A binder at this site on the preprotein translocase subunit SecD of Acetobacter indonesiensis faced a mixed surface: two helices and a loop, where nonpolar side chains lay among amides, hydroxyls and charges. The problem was to cover the nonpolar patches without leaving buried polar groups unpaired.

Target sequence: MLQDDQNQLEINGTFYRKGTIAAFLRNAHFWCQDTVPPDQKQALTQTLQELTPALATLGVFDVFEIRDERLRALVSKVINQGAEPV

Starting nanobody: EVQLVESGGGLVQAGGSLRLSCAASGFTFSSNYFGWYRQAPGKQRVVVASIGIDGSTDYPDSVKGRFTISRDNAKNTVYLQMNSLKPEDTAVYYCAKWSYEDYIWSLHWGQGTQVTVSS

Modelled complex:
């Protein structure tokens, strides 16, 4: 029986899940669609906001830029407010 | 296993009514967001009703006032009451739920039920 490896990384005393980037991308895929119902758009927004600090701390946005202007604005607002990483 | 099973579709005359049902199993029904979507031939699947955990609902203008989504947590069932049906409402209607696990939202679909509105 094979065991999975550790699914967390520690950076500067904060733990991050290995799947954080993938989770952000999968949620962003739905969020960028215009067909998402408003109550679900709000739930996706909250989840993306919760994931953003971890990606920022990992340096993702130092290297990559989000192409969707609305999503880029959402992310920039969270980073400027200093939200806790997930 | 998550399952969503739609029923209640069929042929109806314009101006008529249908009630669609979506029987849900394999998850905690009361903690989930649901929606009804439809797909007309050659078109993208679009939302026609959504219902939140608190029972709040939302509808696009094309069906507002004619369609009503509801949920019965005791029966694990979501409904779509469709009144004043028009030929342009002809489509396959899908029940869907949003699932949340480990910071990821995803959609789970039923098999769909055909609604045909004749003039």

All structures and effects on binding were computed, so they are presumably sensible estimates rather than measurements. In the starting design, the first lead, CDR3 lay against the target's helices, while CDR1, CDR2 and framework residue Val47 met target Pro37 to Asp39.

## Design 1: positions 104, 105 and 107

The binder received arginine in place of Ile104, tyrosine in place of Trp105 and arginine in place of Leu107. On the target, Ile104 had touched Ala23 and Arg26, and Leu107 Phe30. Trp105 had rested against target Gln40, Ala43, Leu44 and Thr47, hydrogen-bonding to Thr47 and, through its backbone, Asn27. Predicted binding was greatly reduced, and no reliable pose emerged. Charges at nonpolar contacts or the smaller ring could have been responsible.

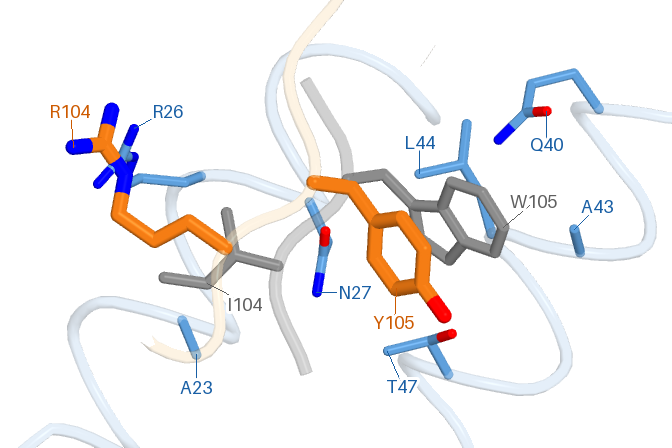
Tyrosine in place of Trp105 and arginine in place of Ile104 near target Ala23, Asn27 and Thr47, overlaid on the earlier pose (old side chains gray, new orange, target blue). These views use one predicted model apiece and draw its polar contacts as dashes; the description keeps to bonds found in a majority of the models.

## Design 2: position 33

Glutamate in place of Tyr33 changed a CDR1 residue lying against target Asp39. The predicted effect was strongly negative. The complex became uncertain, plausibly because a ring contact gave way to repulsion between carboxylates.

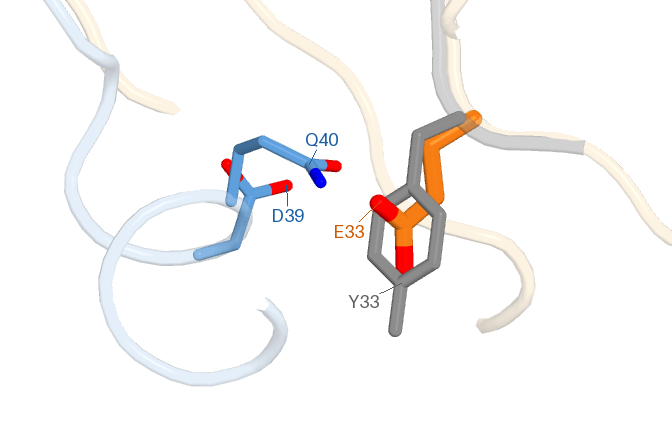
Glutamate in place of Tyr33 near target Asp39, on the earlier pose.

## Design 3: position 58

Tyrosine in place of Asp58 altered a CDR2 contact with target Pro38. Predicted binding improved, and this became the current lead. The tyrosine touched target Thr35; a ring probably suited this loop better than a carboxylate, which is costly to desolvate.

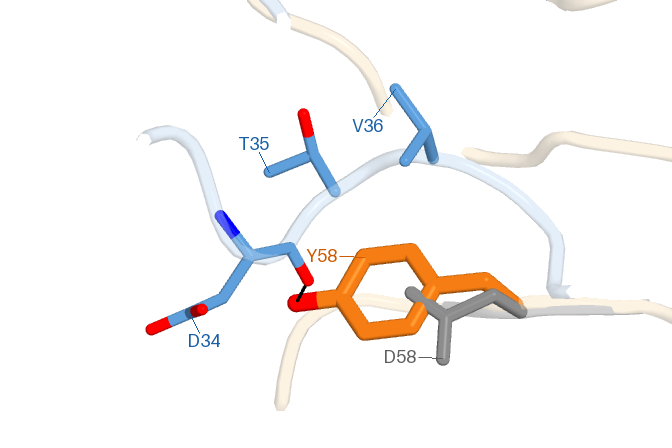
Tyrosine in place of Asp58 near target Thr35, on the new pose.

## Design 4: position 107

Isoleucine went in place of Leu107, beside target Phe30. Predicted binding was essentially unchanged, and the lead kept leucine. The similarly nonpolar isomer preserved that contact, and binder Ser56 gained a hydrogen bond to target Asp39.

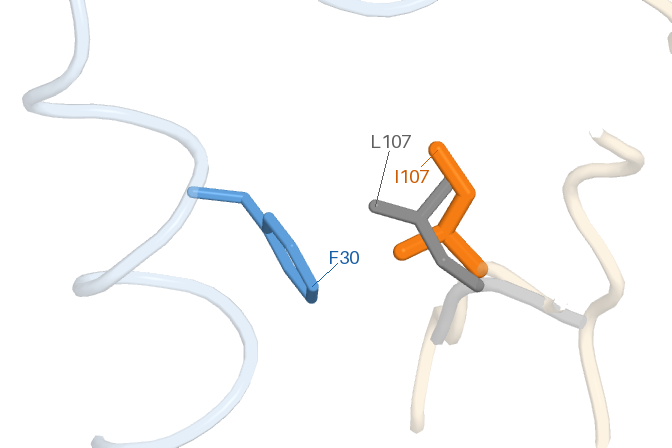
Isoleucine in place of Leu107 beside target Phe30.

## Design 5: positions 51, 58 and 98

This design combined phenylalanine in place of Ile51, serine in place of Tyr58 and tyrosine in place of Trp98. Ile51 had grazed target Pro37, Tyr58 had met Thr35, and Trp98 had contacted Phe30, Val36 and Gln40. The combination was predicted to be severely damaging. Without a dependable pose, the cause could not be assigned.

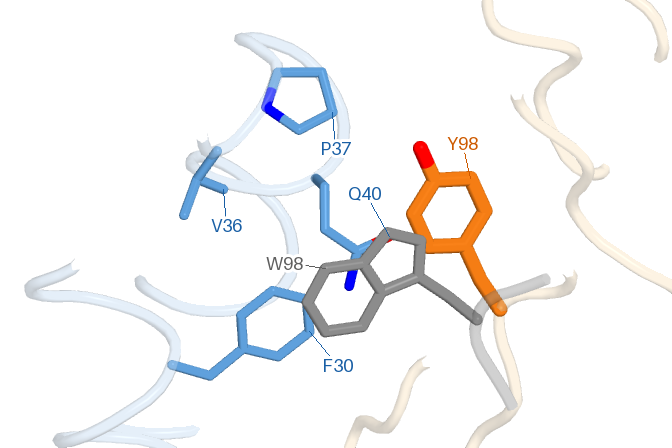
Tyrosine in place of Trp98 near target Phe30, Val36 and Gln40.

## Design 6: positions 54, 98 and 103

The mutations were tyrosine in place of Asp54, phenylalanine in place of Trp98 and serine in place of Tyr103. Asp54 had made a backbone hydrogen bond to target Asp39, with their like charges close. Trp98 had adjoined target Phe30, and Tyr103 target Arg17, Thr47 and Leu51. The predicted effect was positive, making this the current lead.

Tyr54 made no lasting contact, Phe98 fitted against target Phe30, Gln40, Ala43 and Leu44, and Ser103 retained a backbone hydrogen bond to target Asn27. Binder Ser56 and Trp105 gained hydrogen bonds to target Asp39 and the Ala43 backbone, respectively. Relieved repulsion and a better-seated ring may have helped, although neither was isolated.

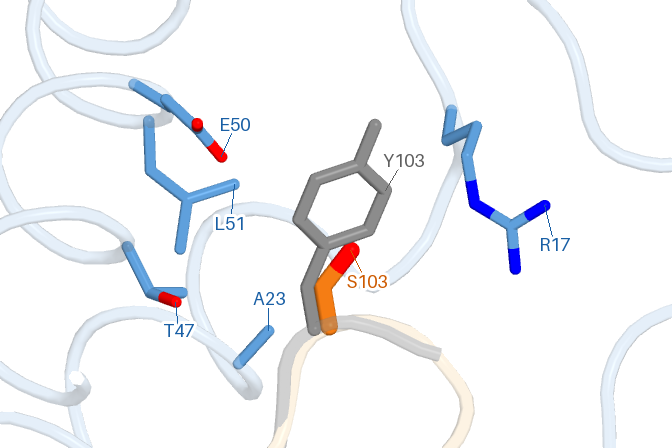
Serine in place of Tyr103 near target Arg17, Thr47 and Leu51.

## Design 7: position 98

Tyrosine in place of Phe98 added a hydroxyl to the ring beside target Phe30 and Leu44. Predicted binding fell sharply, leaving no credible pose. The hydroxyl probably lacked room or a hydrogen-bonding partner.

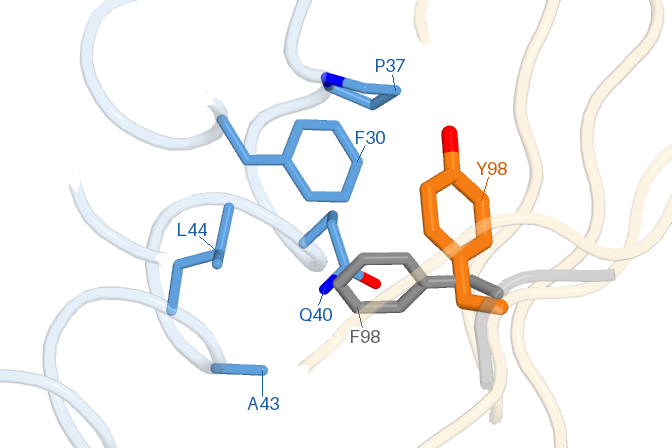
Tyrosine in place of Phe98 among target Phe30, Ala43 and Leu44.

## Design 8: positions 100, 103 and 105

Leucine in place of Tyr100 accompanied glutamine in place of Ser103 and asparagine in place of Trp105. Tyr100 had brushed target Thr47, Ser103 had bonded to Asn27, and Trp105 had covered Ala43, Leu44 and Thr47. The predicted effect was strongly negative. The binder could not be placed reliably, perhaps for want of the broad indole.

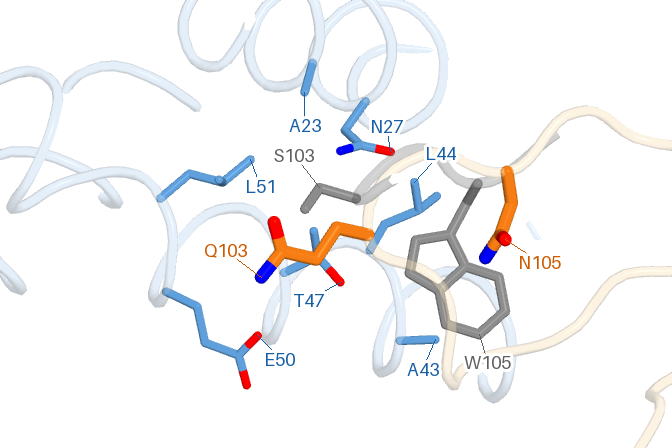
Asparagine in place of Trp105 and glutamine in place of Ser103 near target Asn27 and Thr47, on the earlier pose.

## Design 9: positions 56, 58 and 98

The binder carried arginine in place of Ser56, glutamate in place of Tyr58 and tryptophan in place of Phe98. In the current lead, these positions respectively met target Asp39, Pro37 with Pro38, and the Phe30 patch. Predicted binding was much reduced. Arg56 touched target Pro38 instead of bonding to Asp39, Glu58 only skimmed the loop, and Trp98 missed Ala43 and Leu44. Binder Val47 also left target Pro37, suggesting a looser fit overall.

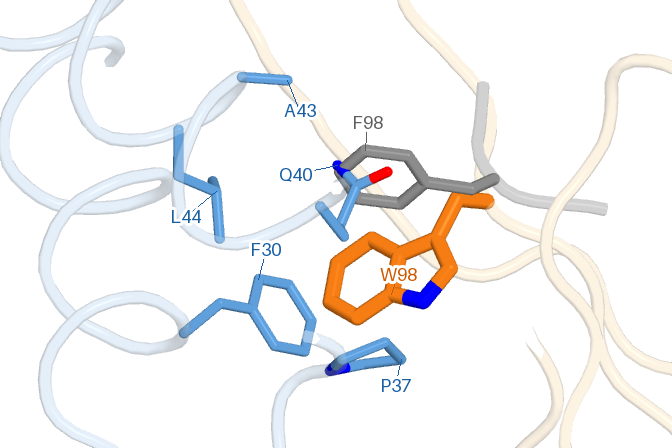
Tryptophan in place of Phe98 near target Phe30 and Gln40.

## Design 10: positions 33, 50 and 107

Isoleucine in place of Tyr33, threonine in place of Ser50 and tyrosine in place of Leu107 altered contacts with target Asp39, Pro37 and Phe30, respectively. Together they were predicted to be very damaging. Those contacts survived, and Tyr107 hydrogen-bonded to target Gln40, but binder Phe98 lost target Phe30 and Ala43, possibly through crowding.

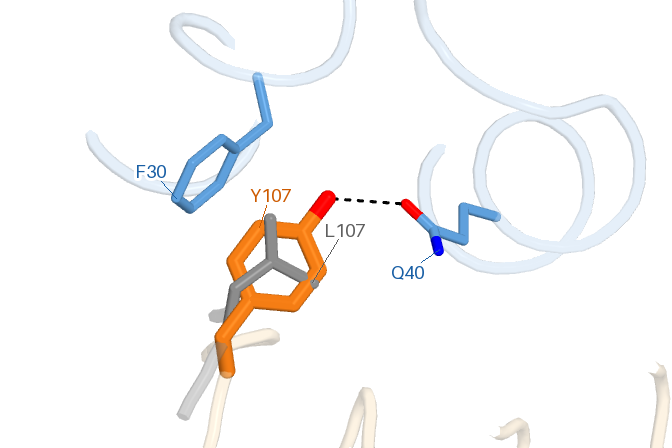
Tyrosine in place of Leu107 near target Phe30 and Gln40.

## Design 11: positions 58, 102 and 105

Phenylalanine in place of Tyr58 joined methionine in place of Asp102 and asparagine in place of Trp105. Tyr58 had covered the target's prolines, Asp102 had grazed Ala23, and Trp105 had bonded to Thr47. Predicted binding dropped steeply, with no trustworthy pose. Removing the indole was again a plausible cause.

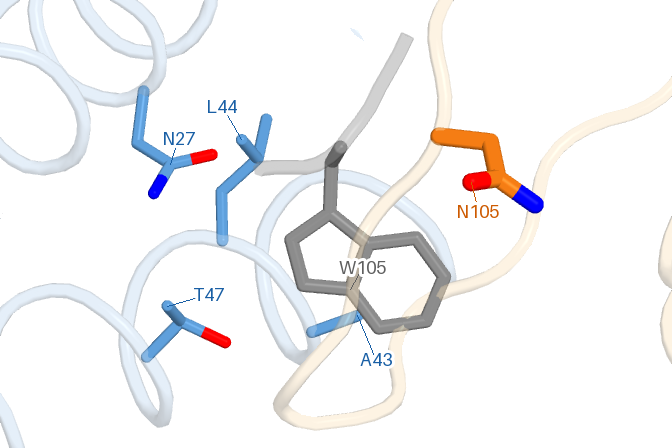
Asparagine in place of Trp105 near target Ala43 and Thr47, on the earlier pose.

## Design 12: position 100

Serine in place of Tyr100 removed a ring that scarcely reached target Thr47. The mutation was predicted to be tolerated, with no gain, and was not kept. Ser100 had no persistent contact, suggesting a peripheral position, although binder Phe98 and Trp105 each lost an interaction with target Ala43.

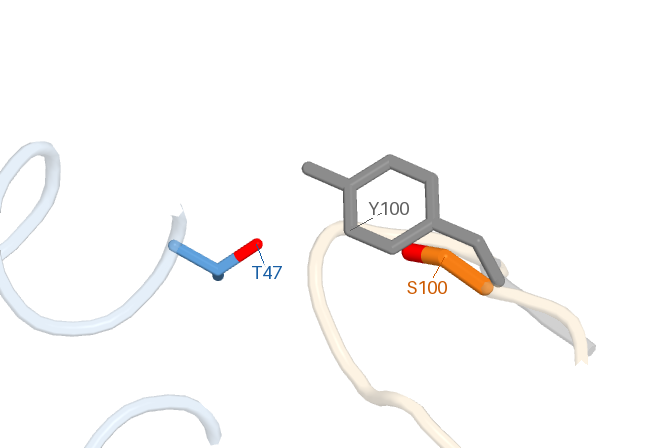
Serine in place of Tyr100 near target Thr47.

## Design 13: positions 58, 98 and 102

This design had tryptophan in place of Tyr58, glutamine in place of Phe98 and leucine in place of Asp102, previously near the target's prolines, Phe30 and Ala23, respectively. The predicted effect was heavily negative and the pose unresolved. A polar amide may have suited position 98 poorly.

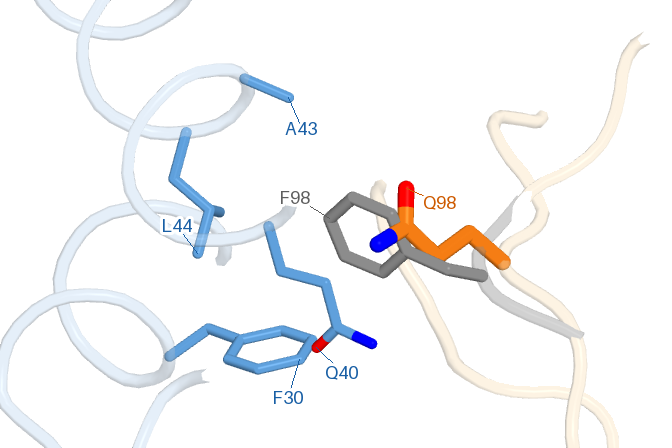
Glutamine in place of Phe98 near target Phe30 and Leu44, on the earlier pose.

## Design 14: position 58

Valine went in place of Tyr58, which had rested on target Pro37 and Pro38. Predicted binding was greatly reduced. No convincing complex formed, probably because a short, branched side chain could not cover the prolines as an aromatic face did.

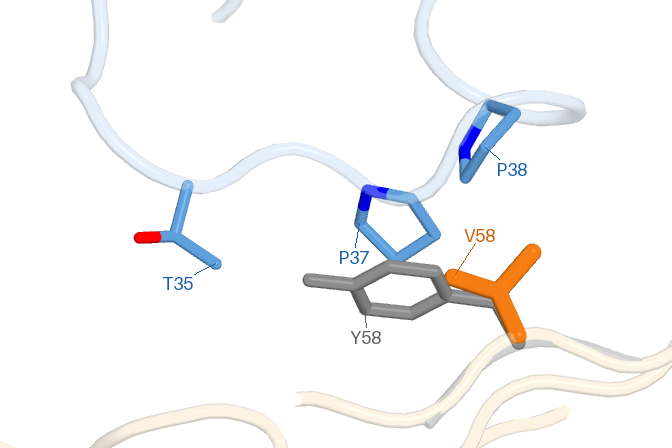
Valine in place of Tyr58 near target Pro37 and Pro38, on the earlier pose.

## Design 15: positions 103, 106 and 107

Tyrosine in place of Ser103 came with threonine in place of Ser106 and phenylalanine in place of Leu107. Ser103 had bonded to target Asn27; the others had touched Phe30, Ser106 only faintly. The set was predicted to be highly damaging. Tyr103 regained target Arg17 and Leu51 and Phe107 kept Phe30, while Thr106 made no stable contact and Phe98 lost Ala43. These shifts hardly explained so large a decline.

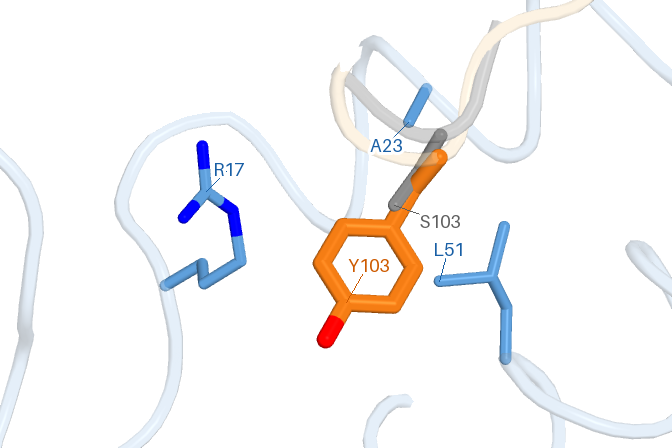
Tyrosine in place of Ser103 near target Arg17 and Leu51.

## Design 16: positions 50, 102 and 105

The mutations were valine in place of Ser50, glutamate in place of Asp102 and serine in place of Trp105, formerly near target Pro37, Ala23 and Thr47, respectively. Predicted binding was far weaker and the pose indeterminate. Serine was presumably too small to replace the indole.

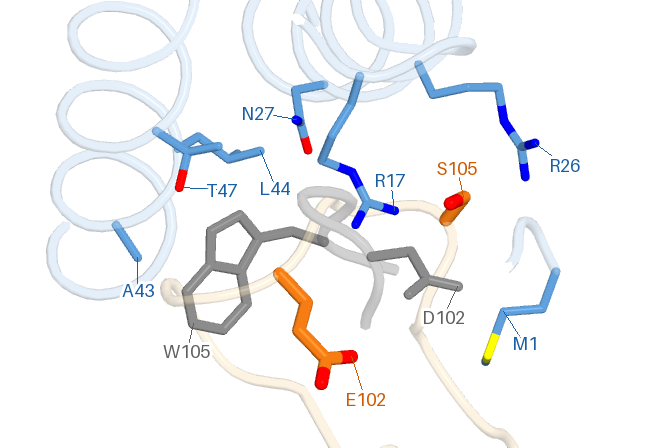
Serine in place of Trp105 and glutamate in place of Asp102 near target Arg17, Asn27 and Thr47, on the earlier pose.

## Design 17: position 106

Lysine went in place of Ser106, which had lightly touched target Phe30. The predicted effect was strongly negative, with no settled pose. So slight a contact did not explain this, though a long, charged side chain might have disturbed CDR3.

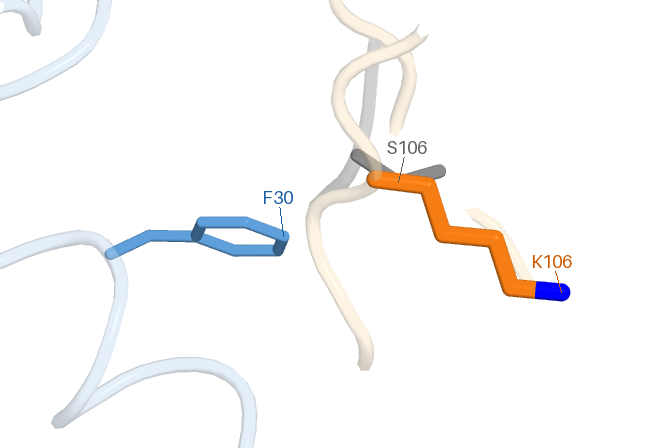
Lysine in place of Ser106 near target Phe30.

## What the predictions favored

Design 6 was the best overall, with predicted binding far above that of the start. It carried tyrosine in place of both Asp54 and Asp58, phenylalanine in place of Trp98 and serine in place of Tyr103.

Final sequence: EVQLVESGGGLVQAGGSLRLSCAASGFTFSSNYFGWYRQAPGKQRVVVASIGIYGSTYYPDSVKGRFTISRDNAKNTVYLQMNSLKPEDTAVYYCAKFSYEDSIWSLHWGQGTQVTVSS

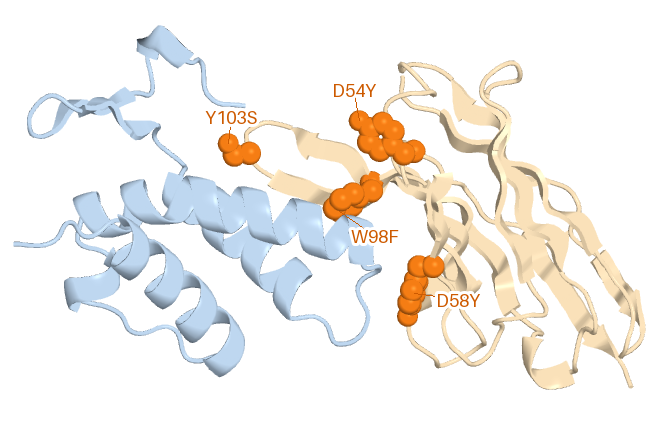
The final complex, with the target pale blue, the binder pale orange and mutated side chains as orange spheres.

The predictions favored a nonpolar CDR3 core: Phe98 against target Phe30 and Leu44, leucine or isoleucine at 107, Ile104 by target Ala23, and Trp105 along the helix bearing Thr47, although Ile104 and Trp105 were never mutated alone. Hydrogen bonds tied the binder's backbone at 103 and 105 to target Asn27, and its Ser56 to target Asp39. Tyrosine was preferred at binder positions 58, over the target's prolines, and 33, beside Asp39, whereas position 100 needed no ring.

The predictions argued against acidic residues near target Pro38 and Asp39, a polar group at binder position 98, valine at 58 and lysine at 106. Less certainly, since the evidence came from combined mutations, they also disfavored aromatic rings at 107 and smaller side chains at 105.